The target is a KOW domain-containing protein.

Target sequence: MIHLVYCDNTGKKGERVLDKIVNGKKTMVVRGAAGRKIPHSRVFKNERLYFMEKGSSRIAATALVKQVENYVKLTEEEITSTLESNQSKLALSEKQKKRWHKKCLCLVEFEQVEEITPLAFDHQGNMDDWLILEKIEDVVVGTSIPYNYDKSKFPK

Starting minibinder sequence: GELMKKKEKLKKKLEKFLKEAGLNIEVIVLTDEEEEKEEVEDLKKEYLKSIKEFKKTGKPPKFVYVPYYDDDVDEMIKDFINNMKIIFNINQ

Here is the predicted structure of the unmutated complex.
């Protein structure tokens, strides 16, 4: 499987999430919620990441998953400790630390970041910030297919 | 409660944006817990079917859903407006 990761578009040009990924300042992304949510337990070492800045419709960089850490039912202290111990790789702003202060976390460290000739994203209408796909062409203008929501569900 | 007021603010702001763009689309706001409910699966499938129809014919969906993921309602409004501009081809 491969992954499309939506990058936060807040902050100054050159200091946004995608800028930090491309310039090497950020080598890990985090996603979290009150319970398990995509990509928790569904992303693995050696899978391909694609990065797109929110609102741009331009898939502009790739990376290889190096390591994944999954946590569930963290205490408040454990959340703080987990985010702070990974901050050198996460490069979170104070606002982003608050956003990802969640009891269930998925931390995805990546390597081999490469800028690519941008691919035109064909938005399928979902409002999630992470897509799990068989191939990137499934969400590219000209080759896209309807998003299969059933594959993003977690067993109860 | 405060959560209900914040959800209502998000819903109303997004519906106003859509209405100003000429689209009469209901916005349904879902928390993480609400998204796990069985009836929400049918809702999402119906919505995605209507997006496929929109891309084919230009007929807008009757509703859109958005996840409630942050305490900063203004940031969510900004984020979802940007997505809606792309999804619905709005030039503003």

All structures and binding effects described here were predicted by computation, and none was measured.

## Design 1: positions 44 and 45

Swapping K to W at position 44 and K to R at position 45 gave a design predicted to bind worse than the start. W44 lay against target Y149 and K153 but lacked lysine's hydrogen bond to Y149. R45 did not keep the salt bridge to target D150, and binder D72 lost its bridge to target K95. These polar losses probably outweighed the added packing.

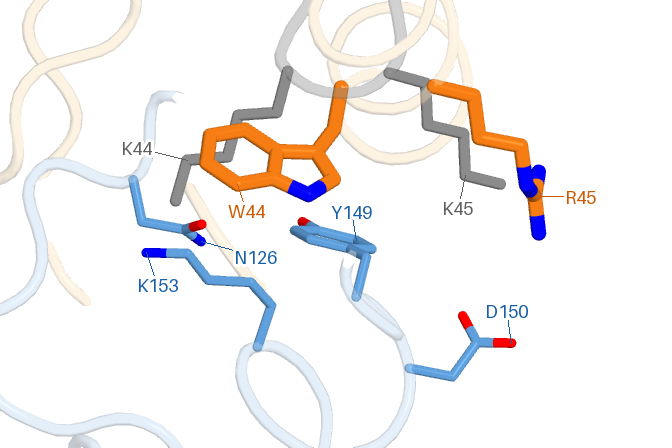
K to W at position 44 and K to R at position 45, with old side chains gray, new ones orange, and target residues including Y149 and D150 blue. Throughout, dashed lines are the polar contacts of just the one model drawn; only those that persist from model to model count as bonds in the text.

## Design 2: position 32

With D to P at position 32, the binder was predicted to bind about as well as the start, which was retained. Proline still touched target A33 but lost the hydrogen bond to the A34 backbone. The binder shifted, and new contacts, including a salt bridge from its D71 to target K102, may have compensated.

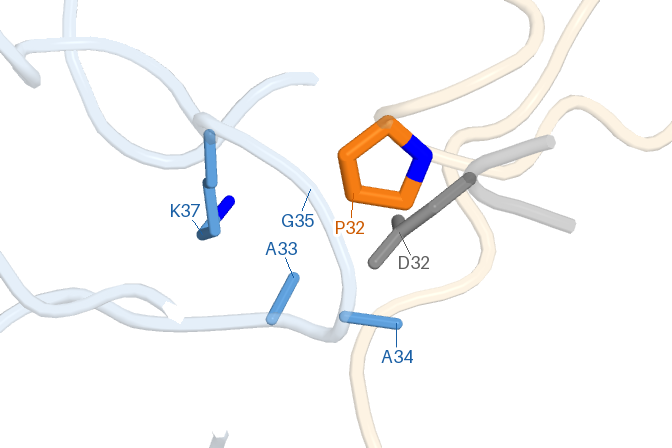
D to P at position 32, beside target A33, A34 and K37.

## Design 3: positions 80 and 83

F to V at position 80 and N to H at position 83 left predicted binding essentially unchanged, and neither was kept. Position 80 only grazed target M127 with either side chain. H83 rested on M127 and hydrogen-bonded to the target's N126 backbone, without evident net benefit.

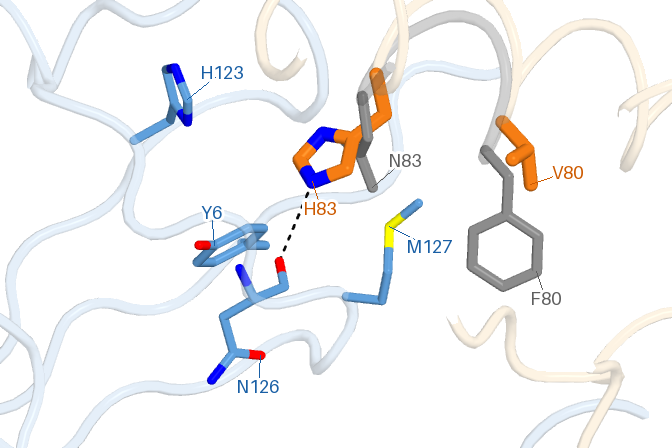
F to V at position 80 and N to H at position 83, near target N126 and M127.

## Design 4: positions 47 and 52

The design with Y to K at position 47 and K to M at position 52 was predicted to bind worse than the start. Y47 had covered target G125 and hydrogen-bonded to its backbone, whereas K47 found no lasting partner. Position 52 exchanged target P146 for Q124. Losing tyrosine seemed the likelier cause, although the swaps were not separated.

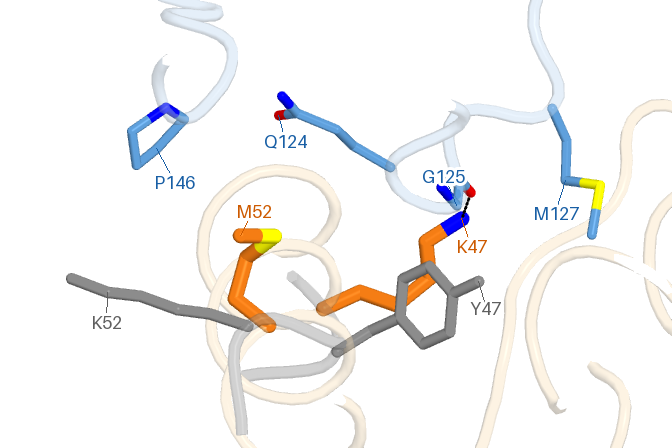
Y to K at position 47 and K to M at position 52, with target Q124, G125 and P146.

## Design 5: positions 51 and 55

I to N at position 51, paired with K to S at position 55, was also predicted to bind worse than the start. N51 only brushed target G125, where isoleucine had fitted closely. Serine was apparently too short to replace lysine's salt bridge to target D122 and hydrogen bond to the H123 backbone. Either loss could have mattered.

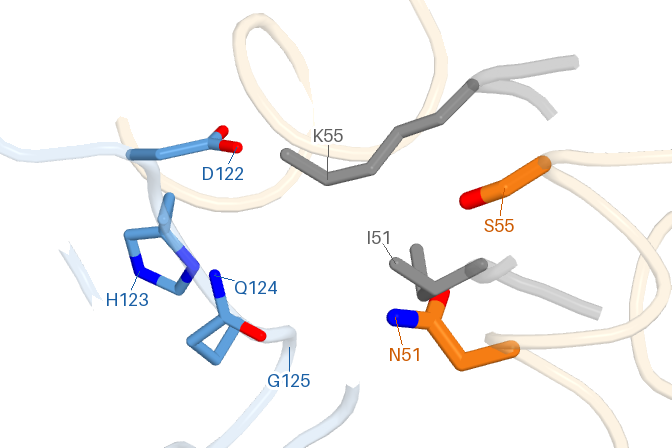
I to N at position 51 and K to S at position 55, along target D122 to G125.

## Design 6: positions 40 and 75

After swaps of V to I at position 40 and E to I at position 75, predicted binding stayed about level, and the start remained the best design so far. Neither residue at position 40 steadily engaged the target. Position 75 traded a salt bridge with target K95 for contact with T10, suggesting that this bridge was replaceable.

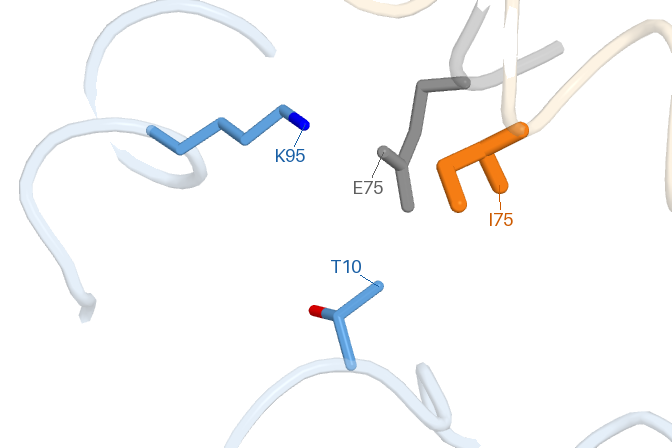
E to I at position 75, with target T10 and K95.

## Design 7: positions 37 and 83

Combining K to V at position 37 with N to R at position 83 gave a design predicted to bind better than the start, and it became the best design so far. Binder position 37, in a loop, made no stable target contact before or after. N83 had scarcely reached the target, but the longer arginine lay against target M127 and hydrogen-bonded to the backbones of M127 and D128. Those bonds offered a plausible explanation, despite the like charge of nearby target K54, but neither swap was tested alone.

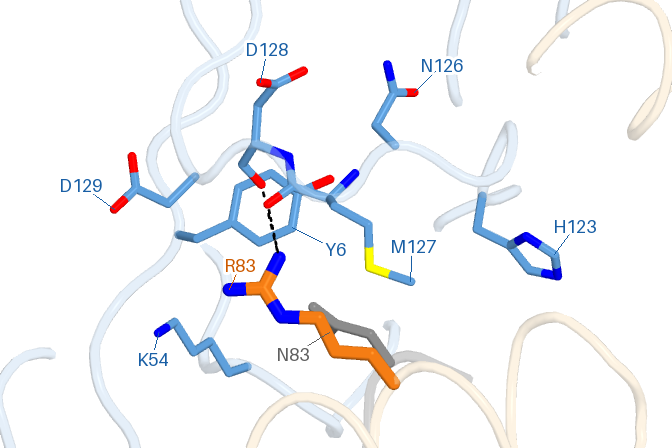
N to R at position 83, with target K54, M127 and D128.

## Design 8: positions 55 and 86

With K to F at position 55 and I to V at position 86, the binder was predicted to bind worse than design 7. F55 touched target H123 and Q124 but could form neither the salt bridge to D122 nor lysine's hydrogen bond to H123. V86 left target G55 for H123, adding a backbone hydrogen bond. As in design 5, the decline might have reflected the loss of binder K55.

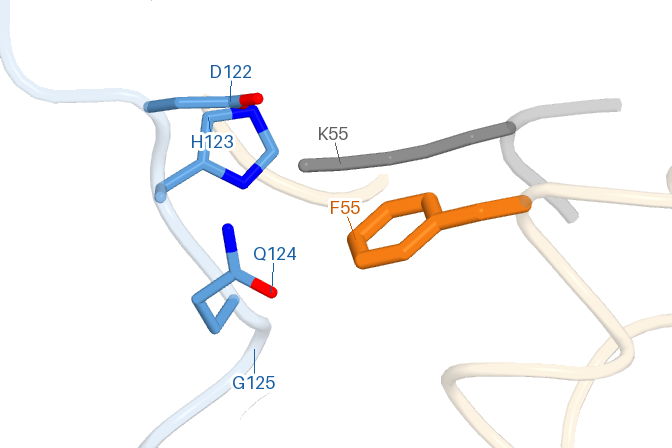
K to F at position 55, beside target D122, H123 and Q124.

## Design 9: position 86

The single swap of I to A at position 86 produced a design predicted to bind better than design 7, and it was carried forward. Isoleucine had leaned on target G55, while alanine sat against H123. Binder R83 also gained contact with target Y6. A smaller side chain may have let the helix settle more comfortably, though the contacts alone did not establish why.

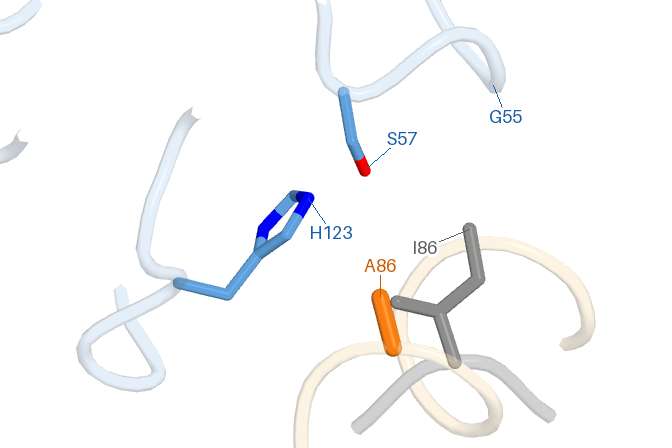
I to A at position 86, near target G55, S57 and H123.

## Design 10: positions 80 and 83

F to Y at position 80 and R to N at position 83 made little difference to predicted binding, so design 9 stayed in place. Y80 lost contact with target M127, and N83 gave up arginine's backbone hydrogen bonds and a salt bridge to target D129. The contacts did not explain this tolerance, which cautioned against crediting arginine alone for design 7.

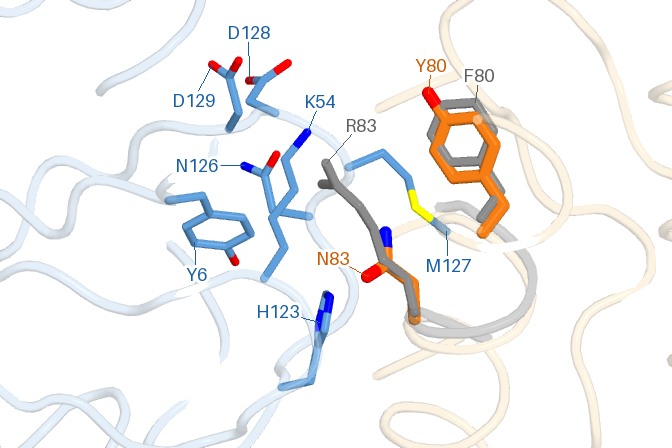
F to Y at position 80 and R to N at position 83, near target M127, D128 and D129.

## Design 11: position 32

Changing D to A at position 32 yielded a binder predicted to bind worse than design 9. There, aspartate had touched target A33 and A34, hydrogen-bonded to the A34 backbone and formed a salt bridge with K102. Alanine merely rested against target K37. New polar contacts elsewhere apparently failed to make up for the missing carboxylate.

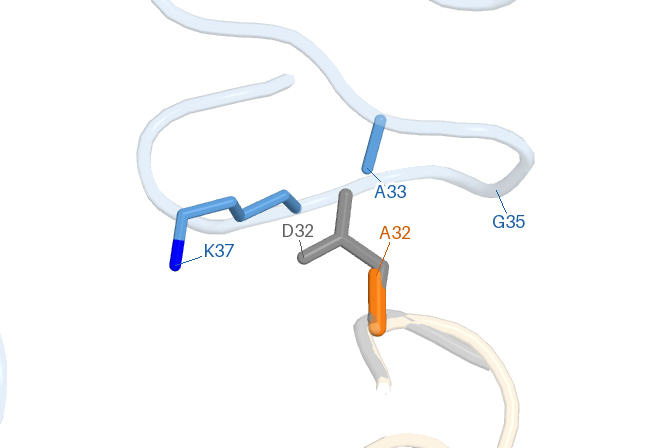
D to A at position 32, near target A33, G35 and K37, with the old binder overlaid on the new pose.

## Design 12: position 52

A binder with K to W at position 52 was predicted to bind much like design 9, and the swap was dropped. Tryptophan preserved the contact with target P146 and extended to I145. Covering more surface here seemed to offer little.

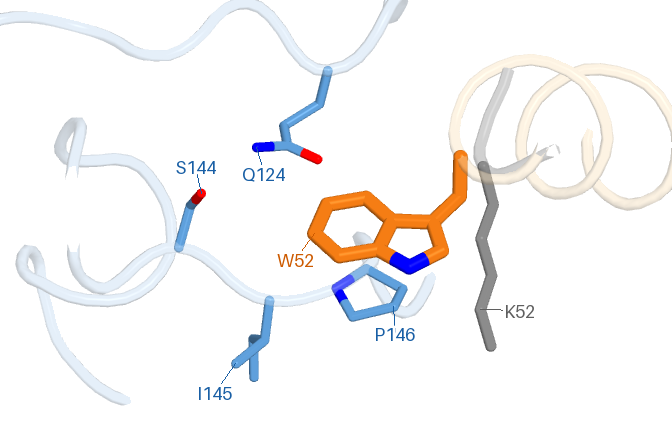
K to W at position 52, beside target I145 and P146.

## Design 13: position 87

After the swap of I to S at position 87, the design was predicted to bind worse than the best design so far. Isoleucine had nestled among target H123, G125 and M127. Serine replaced that packing with a hydrogen bond to the G125 backbone. This was probably a poor trade, since a hydroxyl can bond to water anyway, whereas a nonpolar side chain benefits from burial.

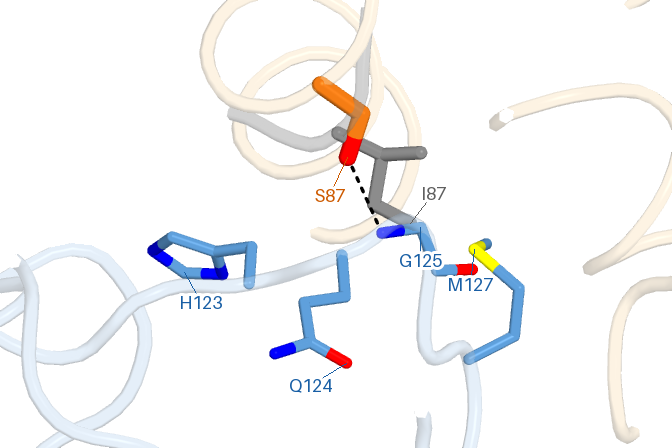
I to S at position 87, among target H123, G125 and M127.

## Design 14: positions 32 and 65

D to F at position 32 together with Y to S at position 65 was predicted to bind far worse than design 9. F32 touched target A33, K37 and K102 but lost aspartate's hydrogen bond and salt bridge. S65 hardly reached target M127, on which tyrosine had rested. Weakening separate patches at once may have explained the large decline, but each swap's share was unknown.

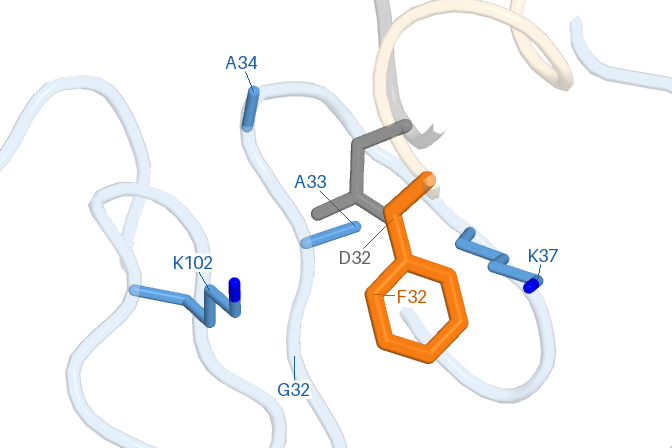
D to F at position 32, with target A33, A34, K37 and K102.

## Design 15: position 35

Reversing a charge, E to R at position 35, gave a design predicted to bind worse than design 9. Glutamate had paired with target K37 while lying near the like charge of D128. Arginine paired with D128 and faced K37 instead. The exchange looked even, but binder D32 lost its hydrogen bond to target A34, and binder R83 its bridge to target D129, so the cost may have spread beyond the swapped residue.

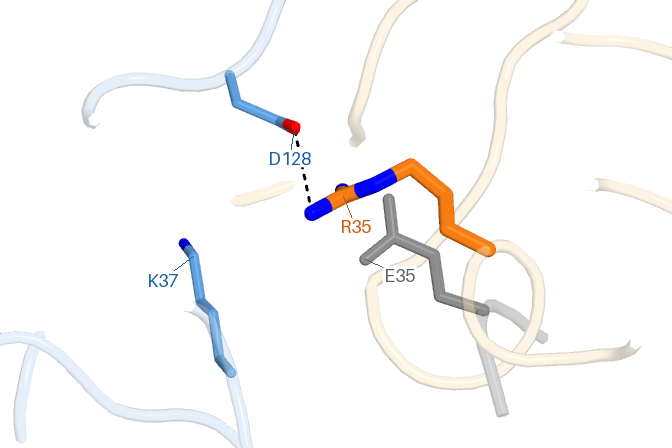
E to R at position 35, with target K37 and D128.

## Design 16: position 48

With L to F at position 48, the binder was predicted to bind better than design 9 and became the best design so far. Leucine had engaged only target Y149, whereas phenylalanine also reached G125, N126 and Y147. The broad aromatic ring probably filled the space between the target's loop and tyrosines more completely, outweighing binder I51's lost contact with G125.

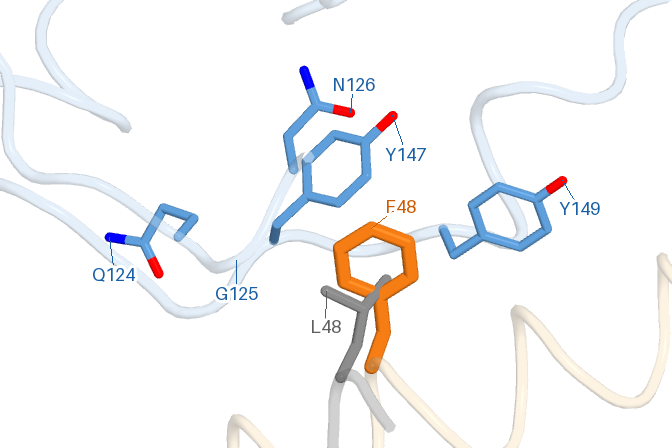
L to F at position 48, among target G125, N126, Y147 and Y149.

## Design 17: position 32

D to P at position 32, this time made in design 16, was predicted to bind far worse than that design. Proline retained only the contact with target A33, losing the A34 hydrogen bond and K102 salt bridge. Binder Y69 also lost a hydrogen bond to target K54. The same swap may have been tolerated in design 2 because the starting aspartate had no K102 bridge to lose and the binder shifted into new contacts.

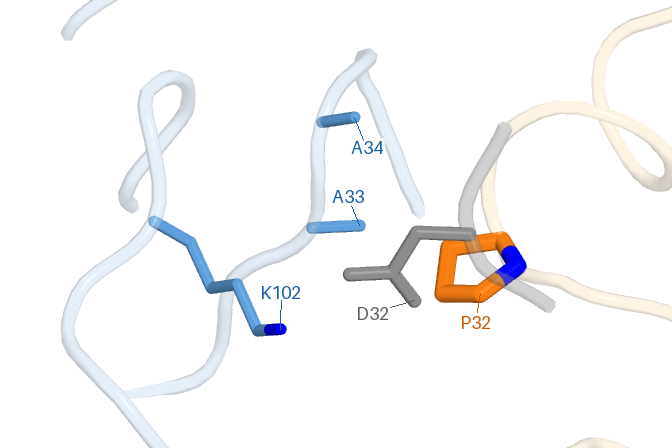
D to P at position 32, beside target A33, A34 and K102.

## What the predictions favor

Design 16 was the best overall and was predicted to bind far better than the start. It carried K to V at position 37, L to F at position 48, N to R at position 83 and I to A at position 86.

Final sequence: GELMKKKEKLKKKLEKFLKEAGLNIEVIVLTDEEEEVEEVEDLKKEYFKSIKEFKKTGKPPKFVYVPYYDDDVDEMIKDFINRMKAIFNINQ

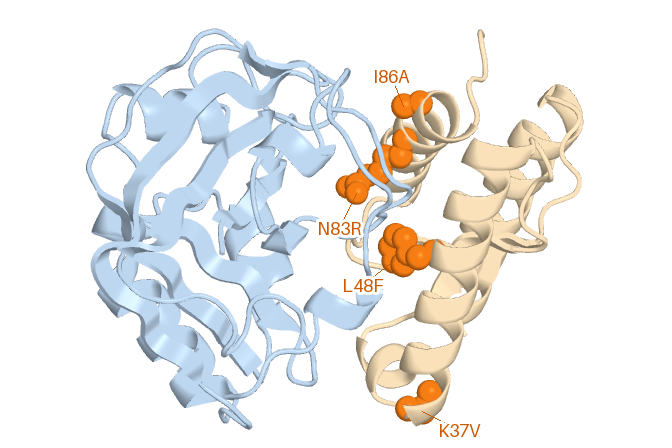
The final complex, with the target pale blue, the binder pale orange and side chains that differ from the start as orange spheres.

The predictions favor a binder that closely surrounds the target loop from D122 to D129. Single swaps support an aromatic phenylalanine at binder position 48, reaching from that loop to target Y147 and Y149, a small alanine at 86, and a nonpolar isoleucine at 87. Paired swaps suggest, less firmly, keeping binder Y47 against target G125, binder K55 beside target D122 and binder Y65 on target M127. Arginine at 83 bonds to the loop's backbone, but its own contribution remains uncertain.

Beyond that loop, the predictions favor acidic side chains: aspartate at 32 for the target's A34 backbone and K102, and glutamate at 35 for target K37. Positions 52, 75 and 80 appear more forgiving. The changes to avoid are nonpolar replacements at 32, a reversed charge at 35, a small polar residue at 87, and bulkier replacements for the lysines at 44 and 45 together.